The target is CutA, a divalent-cation tolerance protein from unclassified Methanosarcinaceae; the chain shown may be one domain of it.

Target sequence: MTNDSNTNYIFIYTTFPTKKSAKKTAQKLIEKKEIVSANIRKHTAIYTYAGKLHDEKEYGCIFKTREDKWKSVEAYVLKKHPYETPVLIKINIDESNSGFQNWVDENLTIIFNQ

The site is rich in lysine. Helices supply K20, K24, K28, K79 and K80, strands supply Y47, Y49, K52, H54 and E56, and loops add P17, T18, P82, Y83 and E84. The binder is a 65-residue minibinder that meets this surface with two helices.

Starting parent sequence: QRERDRAQIRVLSRRAAQLKRQISSARIRKAEGPTPEVFAELARLYEALNDVNTQIDVLEDRLAQ

In silico complex, binder last:
């Protein structure tokens, strides 16, 4: 059972076929104040398709943000992603330290600097 | 003019959709048999889509101001 009253912060996980597309997407989302940071890691993706084992290099991305940004991040990524059906996973953060929470809140709010 | 920008975004979005279909087709061909030609095709398609998406981003930023 999820504890929805305390889950305001999330990771969003997705993957890209190139480092350039991963970096450009992350940079644009940060510029738009949709996410505060992205961790980008090259990895091997191994999966079965049409009865054959595939071995692909991809770039996994963890975006850090608040839950109320999920729909806009999803929309942007789906619109710009090179795959027709990319993976996008919302991961709720049950607990995090206050320094992380403050940092996320400050960087998602333009009004803070007025 | 804002309406000109919206019209250009629609044109660019259709190009992006076409590129994504070509990427999907090339990914299937790569899975069936990776060749230097299909790797080069995918590299070109990823770059082209990145360029189209960058142009769309500029226009969308302009419309948001």
């Amino acid at each position: 059972m999820t504890n929805d009253s305390n889950t305001n912060y999330i990771f969003i996980y997705t993957t890209f076929p190139t480092k350039k597309s991963a970096k450009k997407t992350a940079q644009k989302l940060i510029e738009k104040k949709e996410i505060v940071s992205a961790n980008i890691r090259k990895h091997t993706a191994i999966y079965t398709y049409a009865g054959k084992l595939h071995d692909e290099k991809e770039y996994g991305c963890i975006f850090k943000t608040r839950e109320d940004k999920w729909k806009s991040v999803e929309a942007y990524v789906l619109k710009k992603h090179p795959y027709e059906t990319p993976v996008l996973i919302k991961i709720n953060i049950d607990e995090s330290n206050s320094g992380f929470q403050n940092w996320v809140d400050e960087n998602l709010t333009i009004i803070f600097n007025q | 003019q804002r309406e000109r920008d919206r019209a250009q975004i629609r044109v660019l979005s259709r190009r992006a959709a076409q590129l994504k279909r070509q990427i999907s087709s090339a990914r299937i061909r790569k899975a069936e048999g990776p060749t230097p030609e299909v790797f080069a095709e995918l590299a070109r398609l990823y770059e082209a889509l990145n360029d189209v998406n960058t142009q769309i981003d500029v226009l969308e930023d302009r419309l948001a101001q």

Structures and outcomes alike are computed, not measured: each effect comes from comparing how a structure prediction model rates the interfaces. Each mutant is judged against the parent sequence, which changes only when a mutant beats it.

Problem: A mutant swaps R to I at position 27, K to M at 30, E to Q at 32 and N to Q at 53. In the parent, R27 lies against target Y83, K30 forms a salt bridge with target E56, E32 hardly reaches target K52, and N53 hydrogen-bonds with target K80. How would binding to the target shift?

Solution: It is predicted to weaken greatly, so the parent stays. The model finds no pose it trusts, so there are no new contacts to read. One likely factor is that methionine cannot pair with the acid E56.

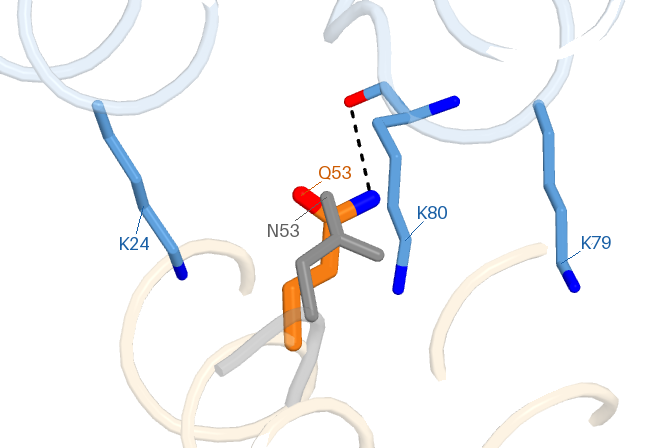
Close-up of N to Q at position 53, old side chain gray, new one orange, and target K24, K79 and K80 blue. Here and below, any dashes link polar atoms that lie close in one sampled model; a bond that most other predictions lack is treated as absent in the text.

Problem: The next mutant swaps S to E at position 24, E to D at 47, T to D at 54 and D to E at 57. S24 sits near target E84, E47 pairs with target K20, T54 hydrogen-bonds to target K24, and D57 touches target K28, Y76 and K80. Is it affinity-enhancing, affinity-reducing or neutral?

Solution: Affinity-reducing, by prediction; the parent stays. D54 gains a salt bridge with K24, and E57 keeps its partners and adds target K32. But D47 nearly loses K20, and E24 now rests on E84, where two acids probably repel.

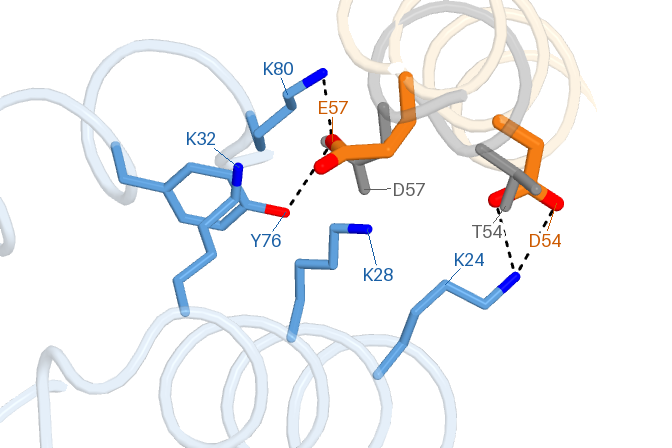
Close-up of D to E at position 57 and T to D at 54, with target K24, K28, K32, Y76 and K80.

Problem: Now K becomes L at position 20 and R becomes H at 27. The K20 side chain hydrogen-bonds to the backbone of target L78 and H81 and lies on P82; R27 covers target Y83. If these were the only differences from the parent, would binding remain the same?

Solution: No, it is predicted to decrease sharply, and the parent stays. No dependable pose emerges. Leucine's side chain cannot hydrogen-bond, which may be part of the cost.

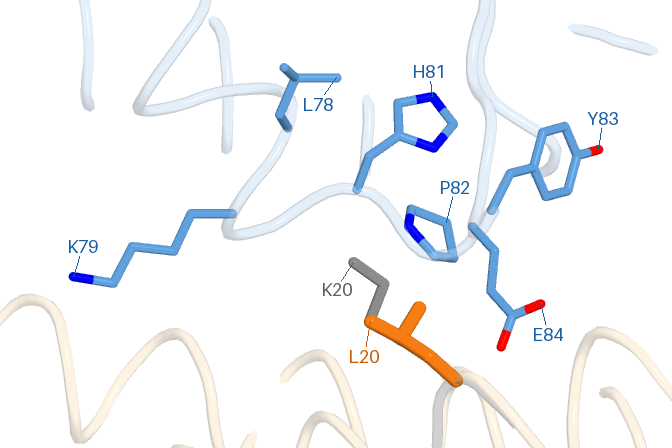
Close-up of K to L at position 20, laid onto the earlier design's pose, with target L78, K79, H81, P82, Y83 and E84.

Problem: Consider Y to Q at position 46 with I to Y at 56. Y46 lies across target P17, T18 and P82, while I56 only grazes target K80. Assuming this mutant were built, would it beat the parent?

Solution: Probably not; it is expected to fall short, and the parent stays. Q46 keeps only P17. Y56 settles on target K79, yet the binder's E60 loses its salt bridge with K80. Glutamine is smaller and not aromatic, so it likely covers the prolines less well.

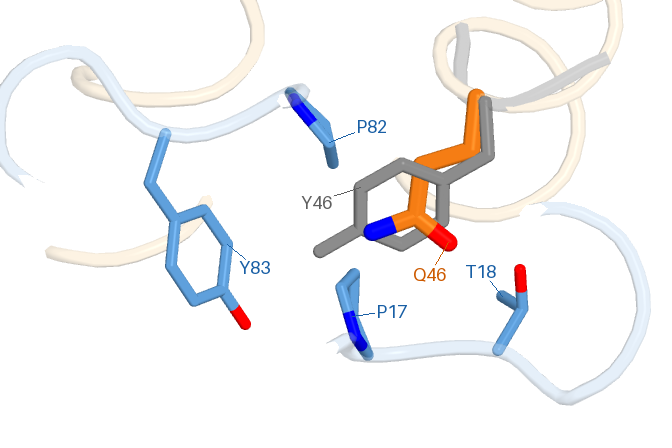
Close-up of Y to Q at position 46, with target P17, T18, P82 and Y83.

Problem: Here R becomes I at position 27, where it rests on target Y83, and D becomes W at 61, where it forms a salt bridge with target K28. Does this make a weaker binder?

Solution: Yes, a much weaker one by prediction; the parent stays. I27 still touches Y83, but W61 finds no steady partner, and the binder's D57 lets go of Y76. Small gains appear elsewhere, including S24 bonding to E84. Losing the negative charge opposite K28 probably hurts.

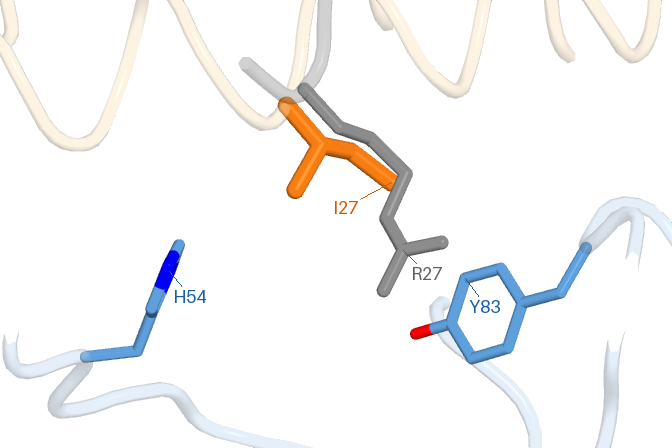
Close-up of R to I at position 27, with target H54 and Y83.

Problem: This mutant swaps E to D at position 32, E to Y at 47, D to W at 57 and E to F at 60. E32 is close to target K52, E47 pairs with target K20, D57 with K80, and E60 with both K79 and K80. How would binding shift?

Solution: It would probably weaken, and by a lot, so the parent stays. Again the model settles on no reliable pose. Three acids that faced lysines have become uncharged aromatics, a plausible reason.

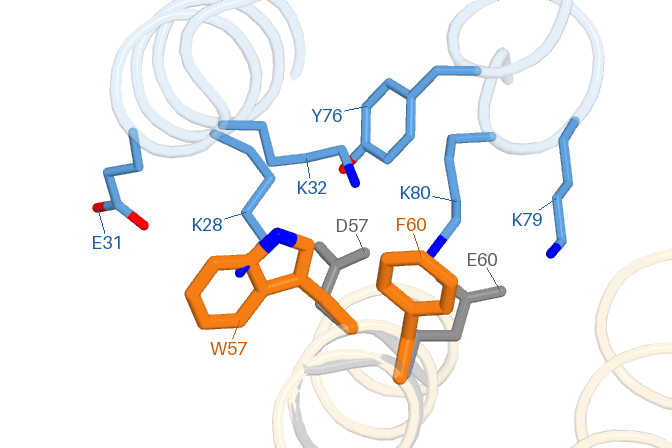
Close-up of D to W at position 57 and E to F at 60, laid onto the earlier design's pose, with target K28, E31, K32, Y76, K79 and K80.

Problem: Swap S to A at position 24, R to E at 27, A to L at 31 and N to Q at 53. S24 is near target E84, R27 covers Y83, A31 touches H54, and N53 bonds with K80. Would you classify the mutant as affinity-enhancing, affinity-reducing or neutral?

Solution: Affinity-reducing, by prediction; the parent stays. L31 spreads onto target Y47 and Y49 as well as H54, and Q53 keeps a bond to K80's backbone. E27 still touches Y83 but now sits near E56, and like charges there may outweigh the added contact.

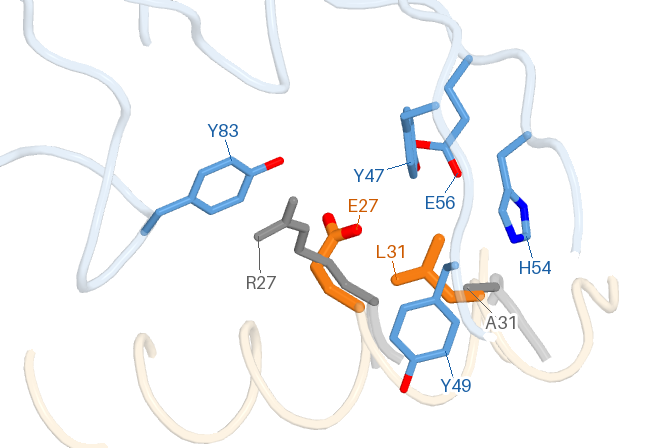
Close-up of A to L at position 31 and R to E at 27, with target Y47, Y49, H54, E56 and Y83.

Problem: Take A to Q at position 16 and I to L at 56. A16 has no steady target contact, and I56 only brushes target K80. If these were the only differences from the parent, would binding remain the same?

Solution: No, it is predicted to increase, and this mutant becomes the parent sequence. The Q16 side chain hydrogen-bonds to the backbone of target K79 and lies against that residue, while L56 rests on K80. A polar side chain that reaches the target where alanine could not is a likely contributor.

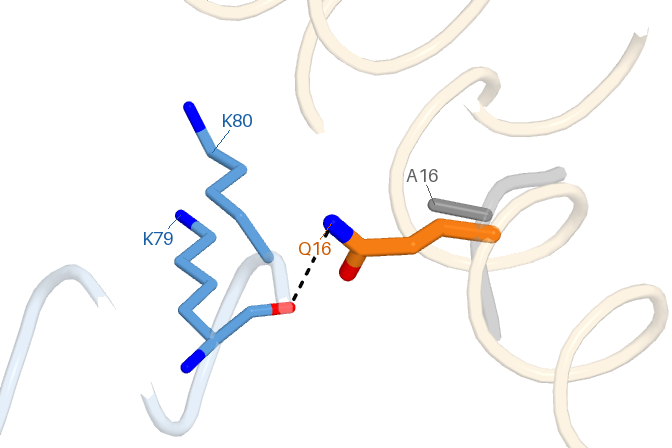
Close-up of A to Q at position 16, with target K79 and K80.

Problem: From this new parent, swap E to L at position 47 and D to E at 61. E47 pairs with target K20; D61 pairs with target K28, though it also sits near the acid E31. Would the mutant beat the parent at binding?

Solution: Probably not; it is modelled as weaker, and the parent stays. E61 behaves as D61 did, but L47 hardly meets K20. The lost charge pairing at 47 is the likelier cause, though the swaps were not tested apart.

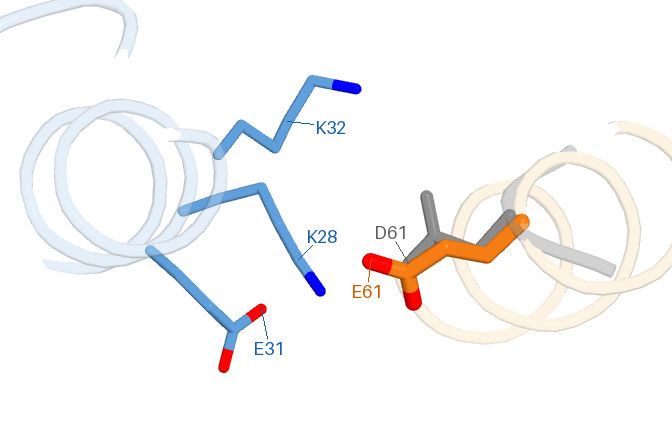
Close-up of D to E at position 61, with target K28, E31 and K32.

Problem: Now S becomes M at position 24, E becomes W at 32, Y becomes M at 46 and N becomes T at 50. S24 hydrogen-bonds to target Y49, E32 pairs with K52, Y46 covers P17, T18 and P82, and N50 lies loosely near K20, S21 and K24. Is this a weaker binder?

Solution: Yes, weaker by prediction, so the parent stays. M24 moves onto E84, W32 bonds to the backbone of A50, T50 rests on K24, and M46 keeps only P17. The binder's R27, A31 and L56 each lose a contact too. Methionine, lacking an aromatic ring, probably suits the prolines less.

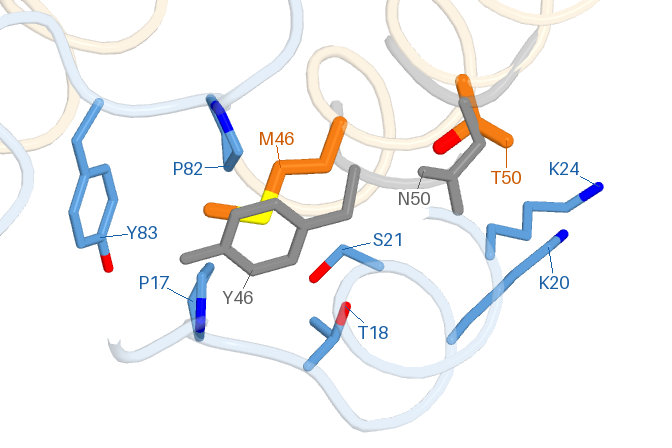
Close-up of Y to M at position 46 and N to T at 50, with target P17, T18, K20, S21, K24, P82 and Y83.

Problem: Try K to Q at position 20 and E to D at 32. The K20 side chain bonds to the backbone of target L78, K79 and H81; E32 pairs with target K52 and lies along it. How would binding shift?

Solution: It would likely weaken greatly, and the parent stays. D32 keeps its salt bridge, but Q20 holds only H81. Glutamine is shorter than lysine, which may explain the lost bonds.

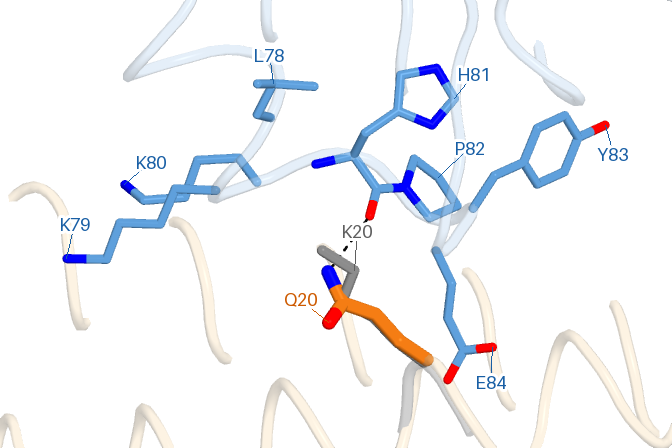
Close-up of K to Q at position 20, with target L78, K79, K80, H81, P82, Y83 and E84.

Problem: This mutant has Q to R at position 16, A to E at 40, N to D at 50 and D to E at 61. Q16 bonds to the backbone of target K79, A40 touches nothing, N50 is loosely near K24, and D61 pairs with K28. Affinity-enhancing, affinity-reducing or neutral?

Solution: Affinity-reducing, and strongly so by prediction; the parent stays. D50 gains a salt bridge with K24, and E61 keeps K28. R16 holds K79 but brings positive charge close to K80, a plausible penalty. The binder's T54 and L56 also lose their lysine contacts.

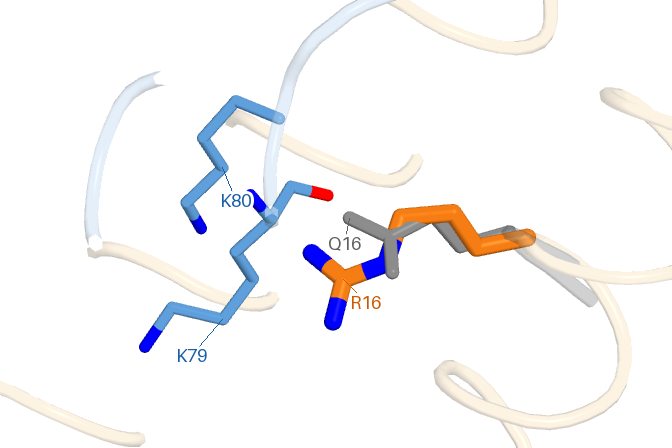
Close-up of Q to R at position 16, with target K79 and K80.

Problem: Swap R to N at position 27 and K to R at 30. R27 hydrogen-bonds to target Y47 and lies on Y49 and Y83; K30 pairs with target E56. If only these differed from the parent, would binding remain the same?

Solution: No, it is predicted to decrease, and the parent stays. R30 keeps the salt bridge, but N27 scarcely reaches Y83, probably because asparagine is so much shorter. Nearby contacts reshuffle, with the binder's S24 losing Y49.

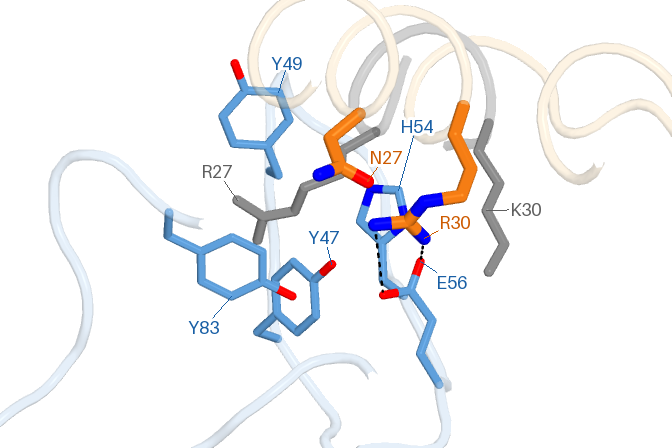
Close-up of R to N at position 27 and K to R at 30, with target Y47, Y49, H54, E56 and Y83.

Problem: Next come Q to M at position 16, R to Y at 21, K to A at 30 and Y to N at 46. Q16 bonds to target K79, R21 is near E84, K30 pairs with E56, and Y46 covers P17, T18 and P82. Would this mutant beat the parent?

Solution: Probably not; it is expected to fall far short, and the parent stays. M16 only skims K79, Y21 and A30 have no steady contact, and N46 keeps just T18. Several anchors go at once, and the small, uncharged A30 cannot pair with E56.

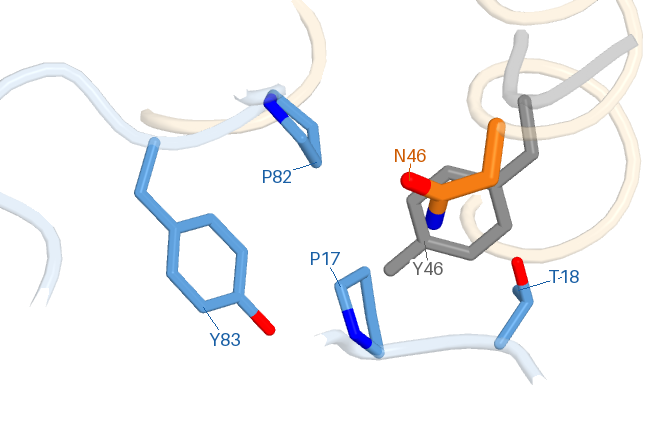
Close-up of Y to N at position 46, with target P17, T18, P82 and Y83.

Problem: Now Q becomes D at position 16 and N becomes K at 53. Q16 bonds to the backbone of target K79, and N53 to that of K80. Is this a weaker binder?

Solution: Yes, much weaker by prediction; the parent stays. No trustworthy pose appears, so the contacts cannot say why. A lysine at 53 facing the target's own lysines is one suspect.

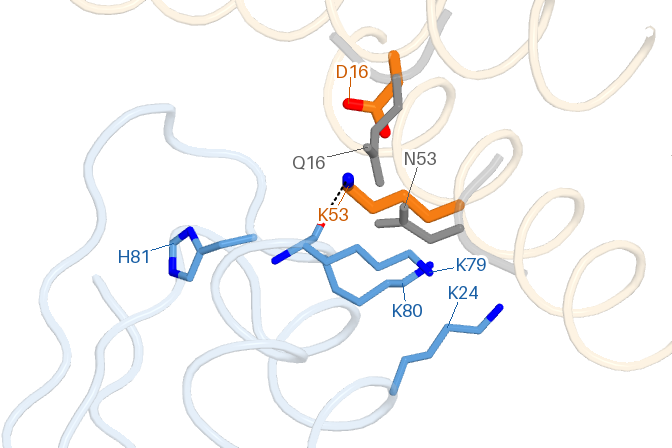
Close-up of N to K at position 53 and Q to D at 16, with target K24, K79, K80 and H81.

Problem: Swap K to H at position 30, Y to T at 46, T to R at 54 and D to I at 57. K30 pairs with target E56, Y46 covers the prolines, T54 bonds to K24, and D57 reaches K28, Y76 and K80. How would binding shift?

Solution: It is predicted to weaken greatly, and the parent stays. The pose is not reliable. R54 puts positive charge where the target already has K24, and that may contribute.

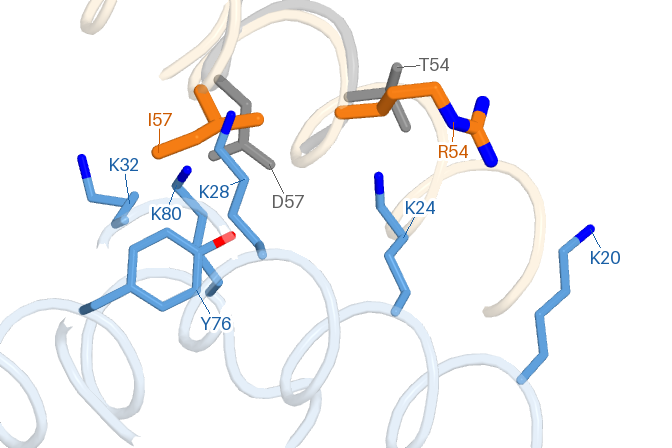
Close-up of D to I at position 57 and T to R at 54, laid onto the earlier design's pose, with target K20, K24, K28, K32, Y76 and K80.

Problem: Consider Q to R at position 8, S to D at 13, F to L at 39 and T to E at 54. Q8 and F39 touch nothing on the target, S13 just grazes K79, and T54 hydrogen-bonds to K24. Affinity-enhancing, affinity-reducing or neutral?

Solution: Affinity-enhancing, by prediction, and this mutant becomes the parent sequence. D13 forms a salt bridge with K79 and E54 one with K24, while R8 and L39 still touch nothing. New acids opposite lysines are the likely reason, though the four swaps were not separated.

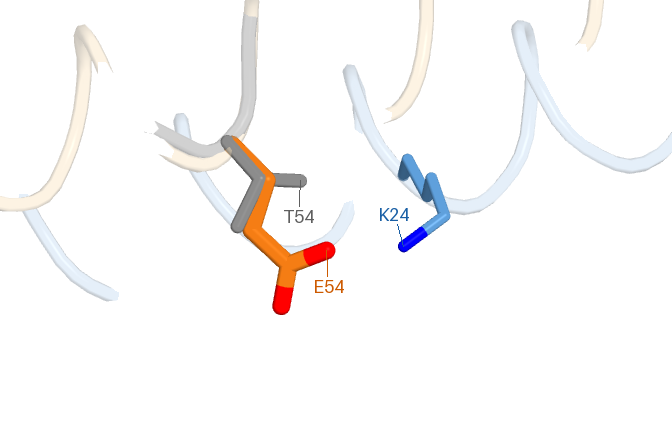
Close-up of T to E at position 54, with target K24.

That parent is the best design overall, predicted to bind far better than the starting one.

Final design: QRERDRARIRVLDRRQAQLKRQISSARIRKAEGPTPEVLAELARLYEALNDVNEQLDVLEDRLAQ

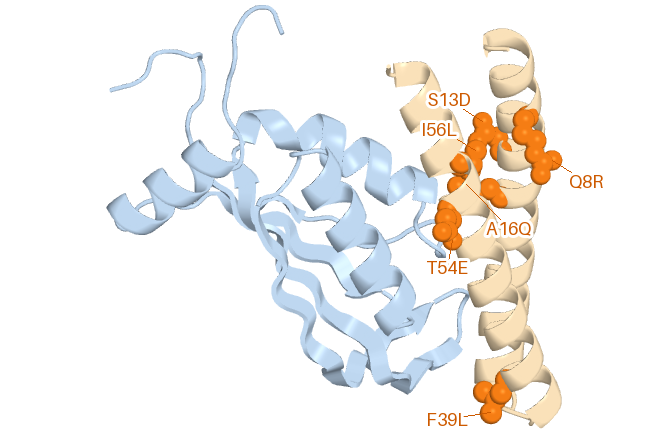
The whole final complex, target pale blue and binder pale orange, with side chains that differ from the start as orange spheres.

What does this target want from a binder? Above all, the predictions favor acids facing its lysines: D13 to K79, E47 to K20, E54 to K24, D57 and E60 to K80, and D61 to K28. Uncharged replacements at 47, 57, 60 and 61 appear only in losing mutants, always alongside other swaps. Aspartate at 47 seems too short, whereas glutamate at 57 or 61 keeps the main pairings. The reverse holds at position 30, where a long cation suits target E56. K20 should stay a lysine that reaches the loop backbone, and R27 a long cation over the target's tyrosines. Position 46 favors tyrosine against the prolines; the four replacements tried all lose contacts or a reliable pose. Position 16 favors glutamine, and 53 asparagine. What to avoid is added positive charge near the lysines, acids near E56 or E84, and trading a charged anchor for a greasy side chain. Because most swaps came in groups, these are leanings, not proofs.